# Fitting a minibinder to a DUF3857 domain-containing protein

Let's begin with a leucine. It sat on a helical stretch of our target, a DUF3857 domain-containing protein from Bacteroidota, and offered a small nonpolar knob among the surrounding strands and loops. Our starting design, a minibinder of 71 residues, laid its second helix across that knob.

Here is the target, possibly a single domain of the full protein: MLKLILILLFGFPGLRTLAQSPDCAKFREGKFRIADTQAGVVTIAERKGMYQTESSEALKAVVRFRVTWQDNCSFTLRLDKVIRNENKIDFPANLEIRVKIIETKDNGYIQEVSSTLAPNTYRVEATRVN

And here is the starting binder: SEEALKKFLEKFEEILKNNPPKKDPKDIKEKRGLFFALAQQYGVGPGSPSNYLSFEELDRIFEEEIEKAEQ

Predicted complex (target, then binder):
Amino acid sequence: MLKLILILLFGFPGLRTLAQSPDCAKFREGKFRIADTQAGVVTIAERKGMYQTESSEALKAVVRFRVTWQDNCSFTLRLDKVIRNENKIDFPANLEIRVKIIETKDNGYIQEVSSTLAPNTYRVEATRVN
Amino acid sequence: SEEALKKFLEKFEEILKNNPPKKDPKDIKEKRGLFFALAQQYGVGPGSPSNYLSFEELDRIFEEEIEKAEQ
């Protein structure tokens, strides 16, 4: 019978590092705290439907972006509306932010971020909040 | 880039001109938060593997900007 085939299937677990794709689906929507504790900067991001609204107390600004997903773990944010901008920060109409979720955790994720304003990428953790 | 750094500092200096630093630790802490948030926006801040300036360099520049504005 095909008993040898079953042994081979069971013999594979743990033989290689199982490179599972991050489970990004659980973070497609929600409210997240994005913090750089070393700089003391916190942004609250709420992603729902095709929009993400970001609130920054440090900048005294609230900005809404349109979300477009490129794959399960990558999305872009395009400026939709500047809701509050007390310091008159320049948000150009063609502002685009590119996000790749590179690692997921139980209640958060690590993302690589870049934008049309700056070519550098940076990594920052986002933590789900209630 | 050097151009991004220049535009970042010009914006921070403009904000400081309209809201000068006070001799109050709370005010300085708030302005430091703004400085670092702007640095991130302009792509010159820390928090990436390839950040343009270190925390120490940015913190020194912040202190210099505050000193200039207090004169």

Every structure you will meet, and every verdict on whether binding rose, fell or held, was computed rather than measured.

That leucine was the target's L59, and the binder's L34, A37 and L38 gathered around it. From helix 1, the binder's K11 and I15 reached the target loop carrying N87 and K88. The binder's loop after helix 2 ran along target residues N120 to R123, while F55, on helix 3, rested against the target's Q38 and A39. Each variant was made from the best design so far, which I'll call the current lead.

## 1. P49L

Engineered into the starting design, the P49L mutation was predicted to preserve binding. The proline, in the binder's loop after helix 2, only grazed the target's T121, and leucine packed properly against it. A new contact, then, need not bring a gain, and the lead kept its proline.

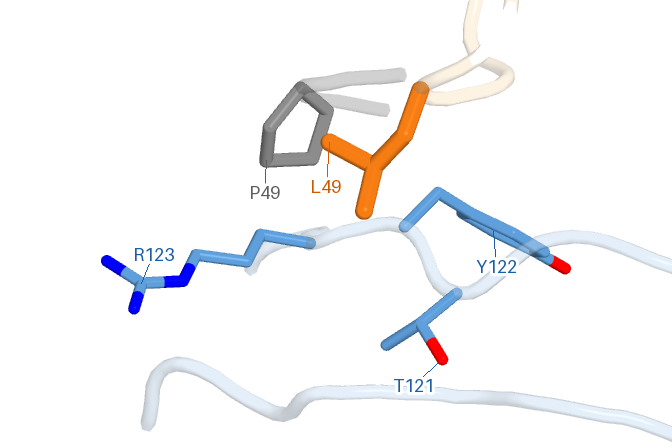
P49L is shown with the old side chain in gray, the new one in orange, and target residues T121, Y122 and R123 in blue. Dashes in these pictures mark polar contacts in a single prediction; the text follows the consensus of the predictions, so the two can differ.

## 2. L34F

The binder with L34F was expected to bind less avidly than the current lead. L34, on helix 2, had rested on the target's L59, and with phenylalanine the complex could not be modelled with confidence. Both side chains are hydrophobic, so the trouble probably lay in the ring's size and shape.

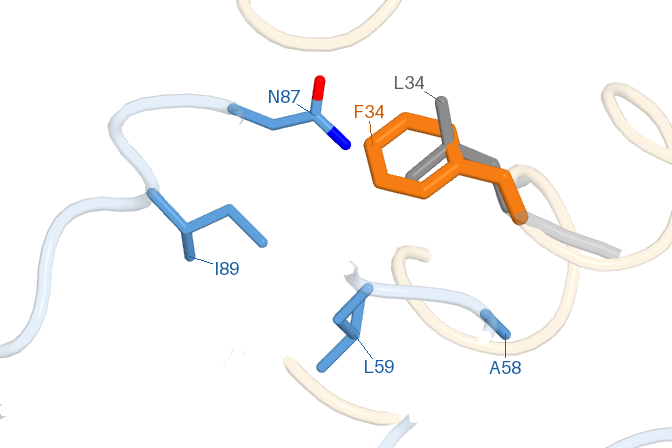
The L34F variant is laid onto the earlier design's pose, beside target residues A58, L59, N87 and I89.

## 3. L34I

Bearing the L34I substitution, the binder was predicted to bind far less strongly. The packing on the target's L59 gave way to an uncertain pose. Notice that isoleucine has exactly leucine's atoms, but branches closer to the backbone. That suggests this contact depended on shape as well as size, and L34 stayed.

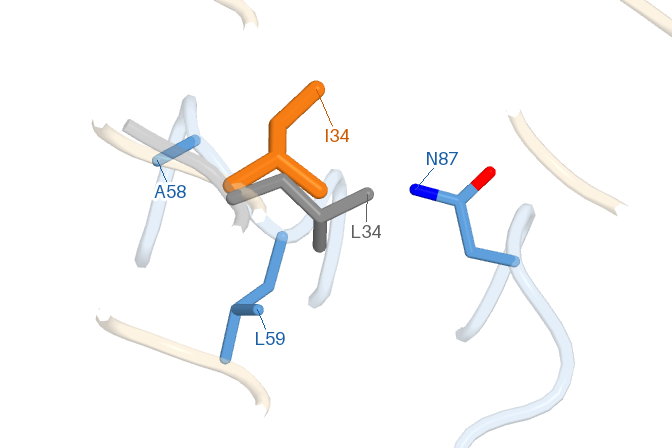
L34I is shown with target residues A58, L59 and N87.

## 4. P49D

The P49D variant was set against the current lead, and its computed binding was about the same. Where proline had brushed the target's T121, aspartate brushed N120. This loop position had now accepted both a greasy side chain and a charged one, so it apparently contributed little. The mutation was not kept.

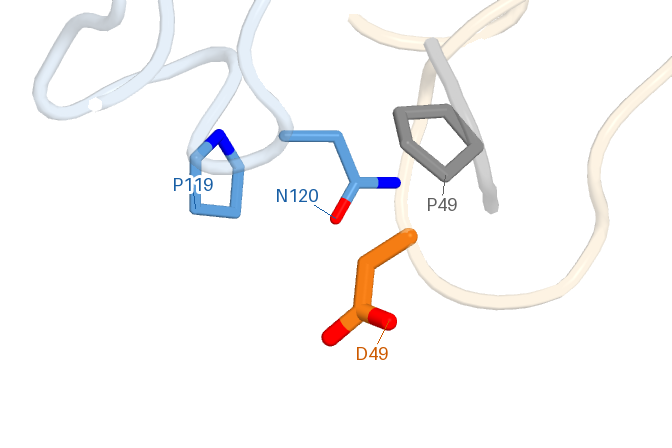
P49D is shown near target residues P119 and N120, with the old binder laid onto the new pose.

## 5. I15R

All told, the I15R variant was predicted to bind much more weakly. I15, on helix 1, had packed against the target's N87, and the arginine variant had no reliable placement. Even a polar residue like asparagine offers a surface to pack on, and a compact hydrophobic side chain may have covered it better than a long, charged one.

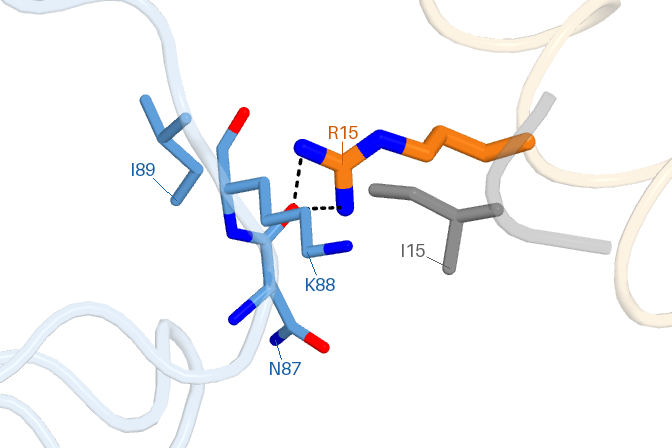
I15R is shown with target residues N87, K88 and I89.

## 6. Y42E

Introduced into the current lead, the Y42E mutation greatly loosened predicted binding. Y42, on helix 2, had only skimmed the target's L117 and A118, yet with glutamate no convincing complex emerged. Such light contacts don't explain so large a loss. Perhaps the tyrosine supported the binder's own fold.

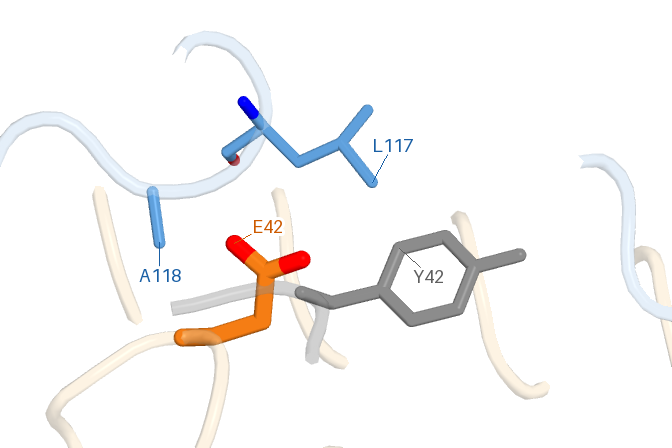
Y42E is shown with target residues L117 and A118.

## 7. Q41Y

The binder with Q41Y was expected to bind far more avidly than the current lead. Glutamine, on helix 2, had sat loosely among the target's L59, I89, D90, F91 and L117. Tyrosine packed against I89, F91 and L117 and formed a hydrogen bond to the backbone of D90.

Why might that suit this spot? Tyrosine brings a broad ring for hydrophobic neighbours and a hydroxyl for an exposed backbone group, and here it seems to have used both. The binder's F55 lost its packing on the target's A39, apparently a small price. This variant became the current lead.

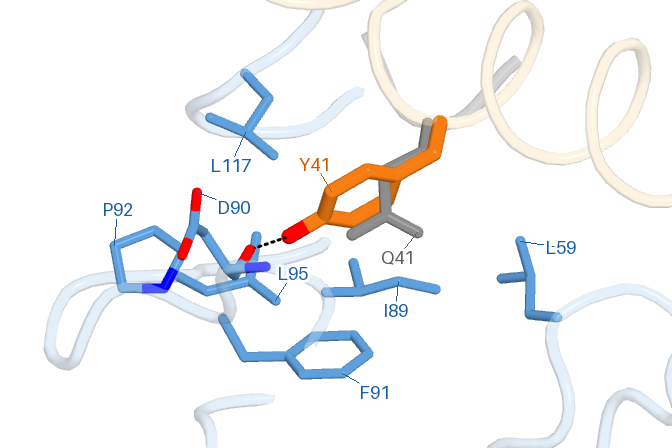
Q41Y is shown among target residues L59, I89, D90, F91, P92, L95 and L117.

## 8. L38E

Bearing the L38E substitution, the binder was modelled as binding far less strongly than the new lead. L38, on helix 2, had bridged the target's L59 and I89, and glutamate left no dependable pose to inspect. The likely cost was taking a charged group out of water and setting it between hydrophobic side chains.

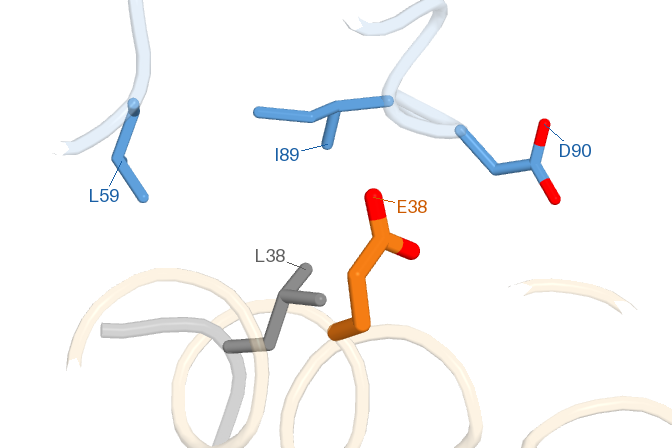
L38E is shown with target residues L59, I89 and D90.

## 9. A37V

Set against the current lead, the A37V variant was inferior in computed binding. Valine on helix 2 touched the same target residues as alanine, V41 and L59, but the binder shifted. Its L38 came off the target's L59, and its Y41 lost both I89 and the hydrogen bond to D90.

New contacts appeared, from the binder's L34 to A58 and from its Y41 to L59 and L95, without making up the difference. Valine seems to have acted as a wedge, and the lead kept alanine.

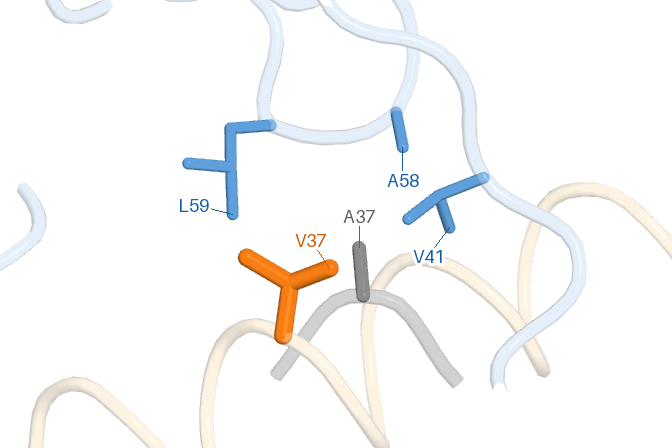
A37V is shown with target residues V41, A58 and L59.

## 10. L34W

All told, the L34W variant was predicted to bind far more weakly. Tryptophan gave up leucine's contact with the target's L59 and lay against A58 and K60 instead. The binder's K11 gained a hydrogen bond to the backbone of the target's N87, and its F55 regained A39, but these did not compensate. As with phenylalanine, the ring was probably too large for leucine's place.

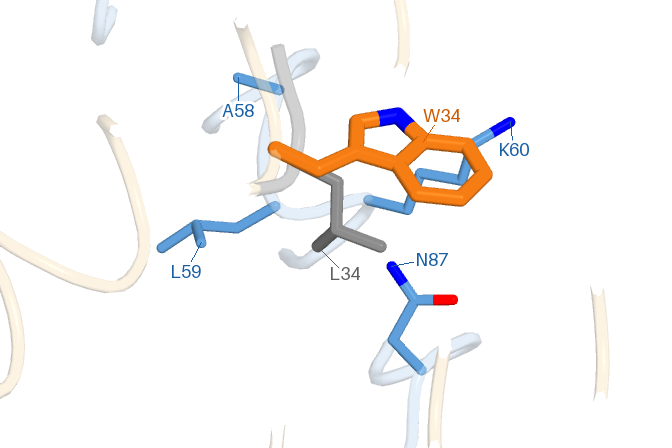
L34W is shown with target residues A58, L59, K60 and N87.

## 11. Y42M

Engineered into the current lead, the Y42M mutation preserved predicted binding. In this lead, tyrosine lightly touched the target's D90 and L117. Methionine made an equally faint contact with A118, while the binder's F55 returned to the target's A39. So the ring appeared dispensable, provided something sizeable and mostly nonpolar replaced it. With nothing gained, Y42 stayed.

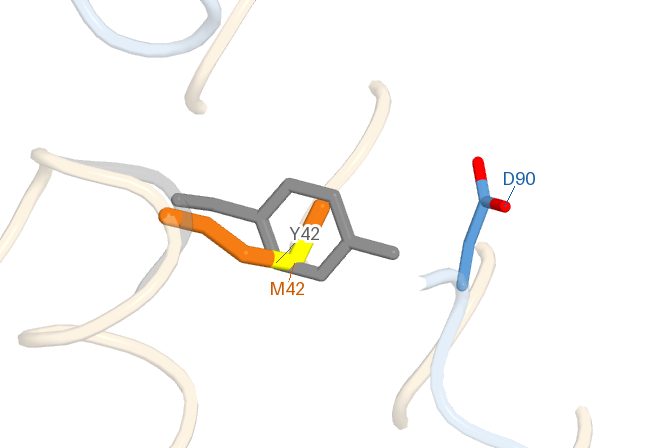
Y42M is shown with target residue D90.

## 12. Y41E

The binder with Y41E was expected to bind less avidly than the current lead. Glutamate packed on the target's L59, but tyrosine's contacts with I89, F91 and L117 were gone, along with the hydrogen bond to D90. The pose shifted, and the binder's F55 picked up the target's A39. Like the original glutamine, glutamate presumably offered too little nonpolar surface for this patch.

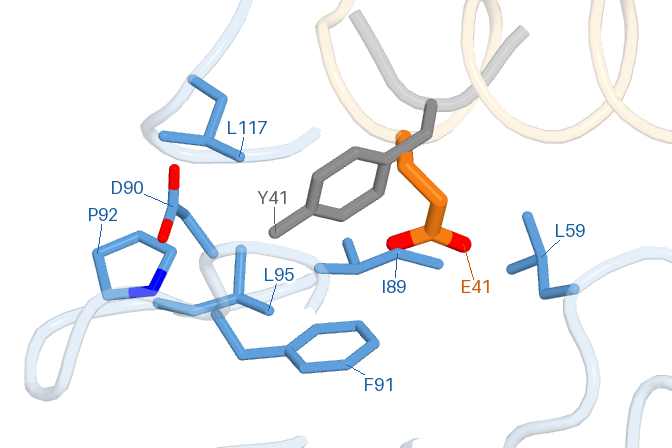
Y41E is shown among target residues L59, I89, D90, F91, P92, L95 and L117.

## 13. Y42N

Bearing the Y42N substitution, the binder was predicted to bind much less strongly. Tyrosine's glancing contacts with the target's D90 and L117 again fail to account for the loss, and the variant could not be placed reliably. Asparagine is neutral, so charge alone could not explain the pattern here. Methionine was tolerated and two polar residues were not, which points to a need for hydrophobic bulk.

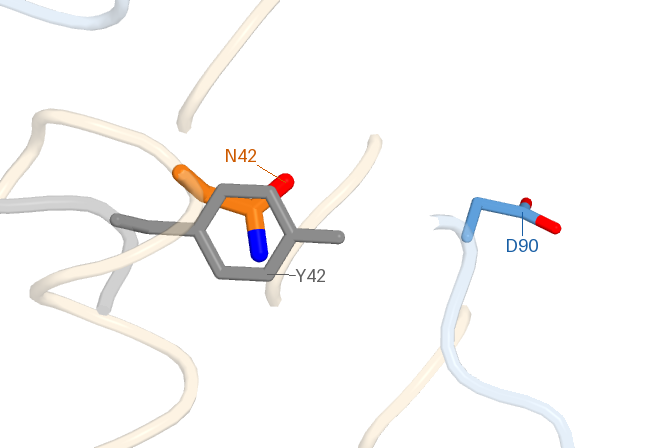
Y42N is shown with target residue D90.

## 14. G33E

The G33E variant was compared with the current lead, and its computed binding was superior. Glycine, on helix 2, had just reached the target's A58, and glutamate merely brushed V41 and A58. The binder's F55 regained the target's A39, but that had also happened in variants that gained nothing.

The contacts therefore tell us little. One possibility is that replacing a flexible glycine steadied the helix that carried so much of the interface. G33E joined Q41Y in the current lead.

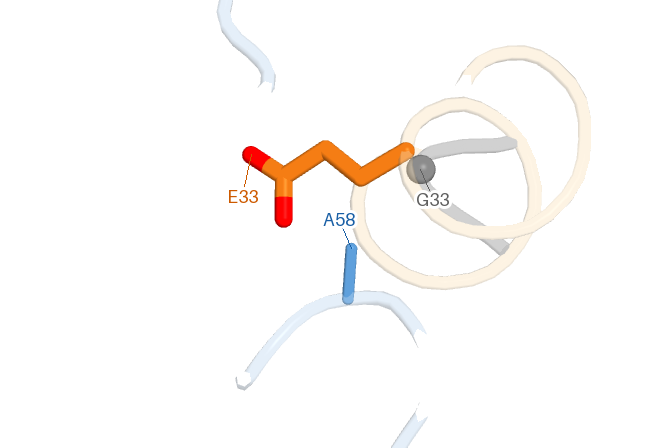
G33E is shown with target residue A58.

## 15. I15R

All told, I15R, now made in the lead carrying E33 and Y41, was predicted to bind far more weakly. This time there was a pose to examine: arginine packed on the target's N87, as isoleucine had, and added a hydrogen bond to its backbone. Those contacts would not lead you to expect a loss. The cost of confining a flexible, charged side chain may have outweighed the new bond.

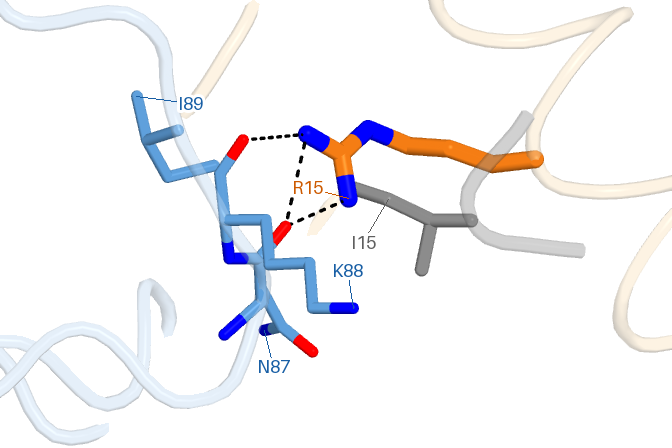
I15R is shown beside target residues N87, K88 and I89.

## 16. A37I

Introduced into the current lead, the A37I mutation loosened predicted binding. Isoleucine kept alanine's contacts with the target's V41 and L59, and the binder moved. Its E33 now packed on the target's V41 and A58 and hydrogen-bonded to the backbone of V42, but its Y41 lost I89, L117 and the bond to D90. Both larger residues at position 37 had disturbed that tyrosine, so alanine probably let the helix sit close.

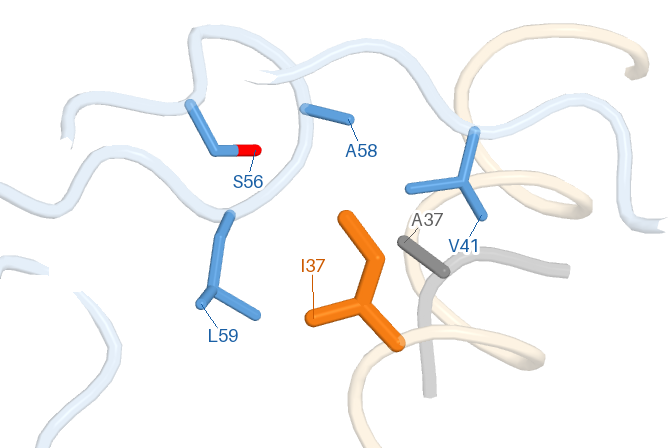
A37I is shown with target residues V41, S56, A58 and L59.

## 17. E33H

The binder with E33H was expected to bind about as avidly as the current lead. Histidine grazed the target's V41 and A58, much as glutamate had, and also G40. Two quite different side chains served equally, which fits the idea that the earlier gain came from removing glycine. E33 was retained.

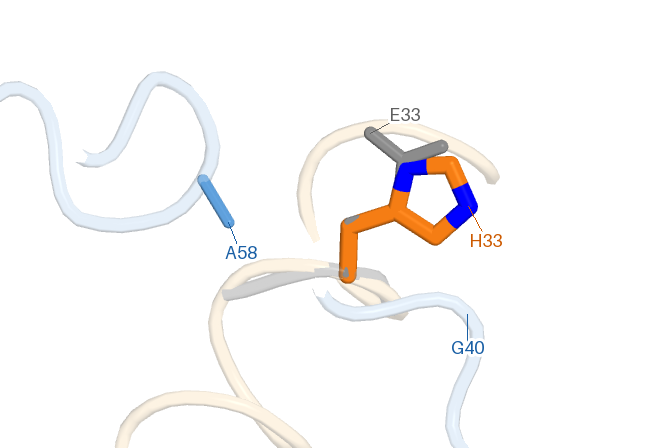
E33H is shown with target residues G40 and A58.

## 18. G45Y

Bearing the G45Y substitution, the binder was predicted to bind more strongly. Glycine, in the loop after helix 2, had made no lasting contact with the target. Tyrosine reached across to pack on the target's D36 and A39 and to hydrogen-bond with D36. The ring and hydroxyl apparently extended the interface onto surface that glycine could not reach, and this variant became the current lead.

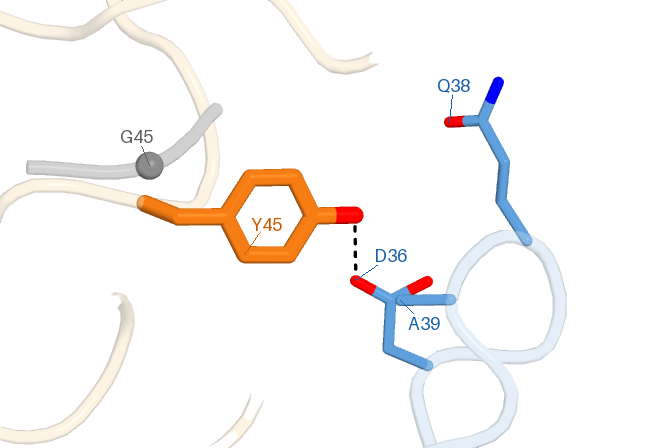
G45Y is shown with target residues D36, Q38 and A39.

## 19. I15S

Set against the current lead, the I15S variant was far inferior in computed binding. Isoleucine had packed on the target's N87, whereas serine held no consistent contact. The binder's L34 picked up N87 without repairing the loss. A small polar residue had fared poorly here, as had a long charged one, suggesting that isoleucine's hydrophobic body was what mattered. I15 stayed.

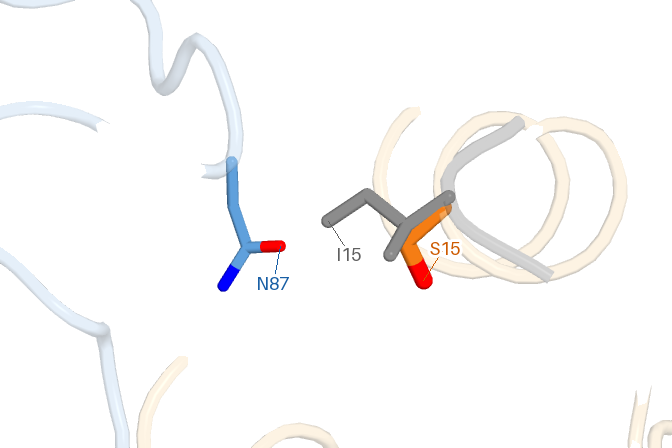
I15S is shown with target residue N87.

## What this target wants from a binder

The best design overall was variant 18, which carried G33E, Q41Y and G45Y. Its interface was modelled with confidence, and its predicted binding was far stronger than that of the starting design.

Here is its sequence: SEEALKKFLEKFEEILKNNPPKKDPKDIKEKRELFFALAQYYGVYPGSPSNYLSFEELDRIFEEEIEKAEQ

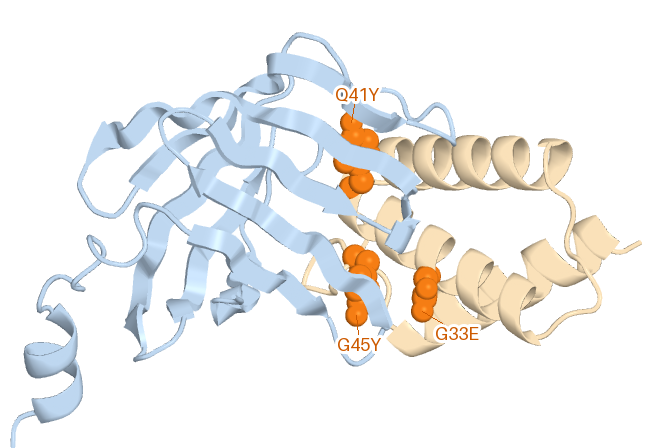
The whole final complex is shown with the target in pale blue, the binder in pale orange, and the side chains changed by G33E, Q41Y and G45Y as orange spheres.

So what should you take away? The predictions favored a helix seated closely over the target's L59, with leucine at binder position 34, a small alanine at 37, and another leucine at 38 reaching to the target's I89. They favored tyrosine at binder position 41, packing on the target's I89, F91 and L117 while bonding to the backbone of D90. Around that core, they favored isoleucine at 15 against the target's N87, and tyrosine at 45 against its D36 and A39. The binder's K11, F36 and F55 also made contacts, but were never varied.

Two binder positions mattered while hardly meeting the target: 42 did best with tyrosine or methionine, and 33 with glutamate or histidine in place of glycine. Position 49 was indifferent to both changes tried.

As for what to avoid, the predictions went against polar or charged replacements at 15, 38 and 42, glutamine or glutamate at 41, aromatic rings or isoleucine at 34, and added bulk at 37. Several of those mutations made new contacts and still lowered predicted binding, so protect the close hydrophobic fit around the target's L59 and I89 before reaching for more.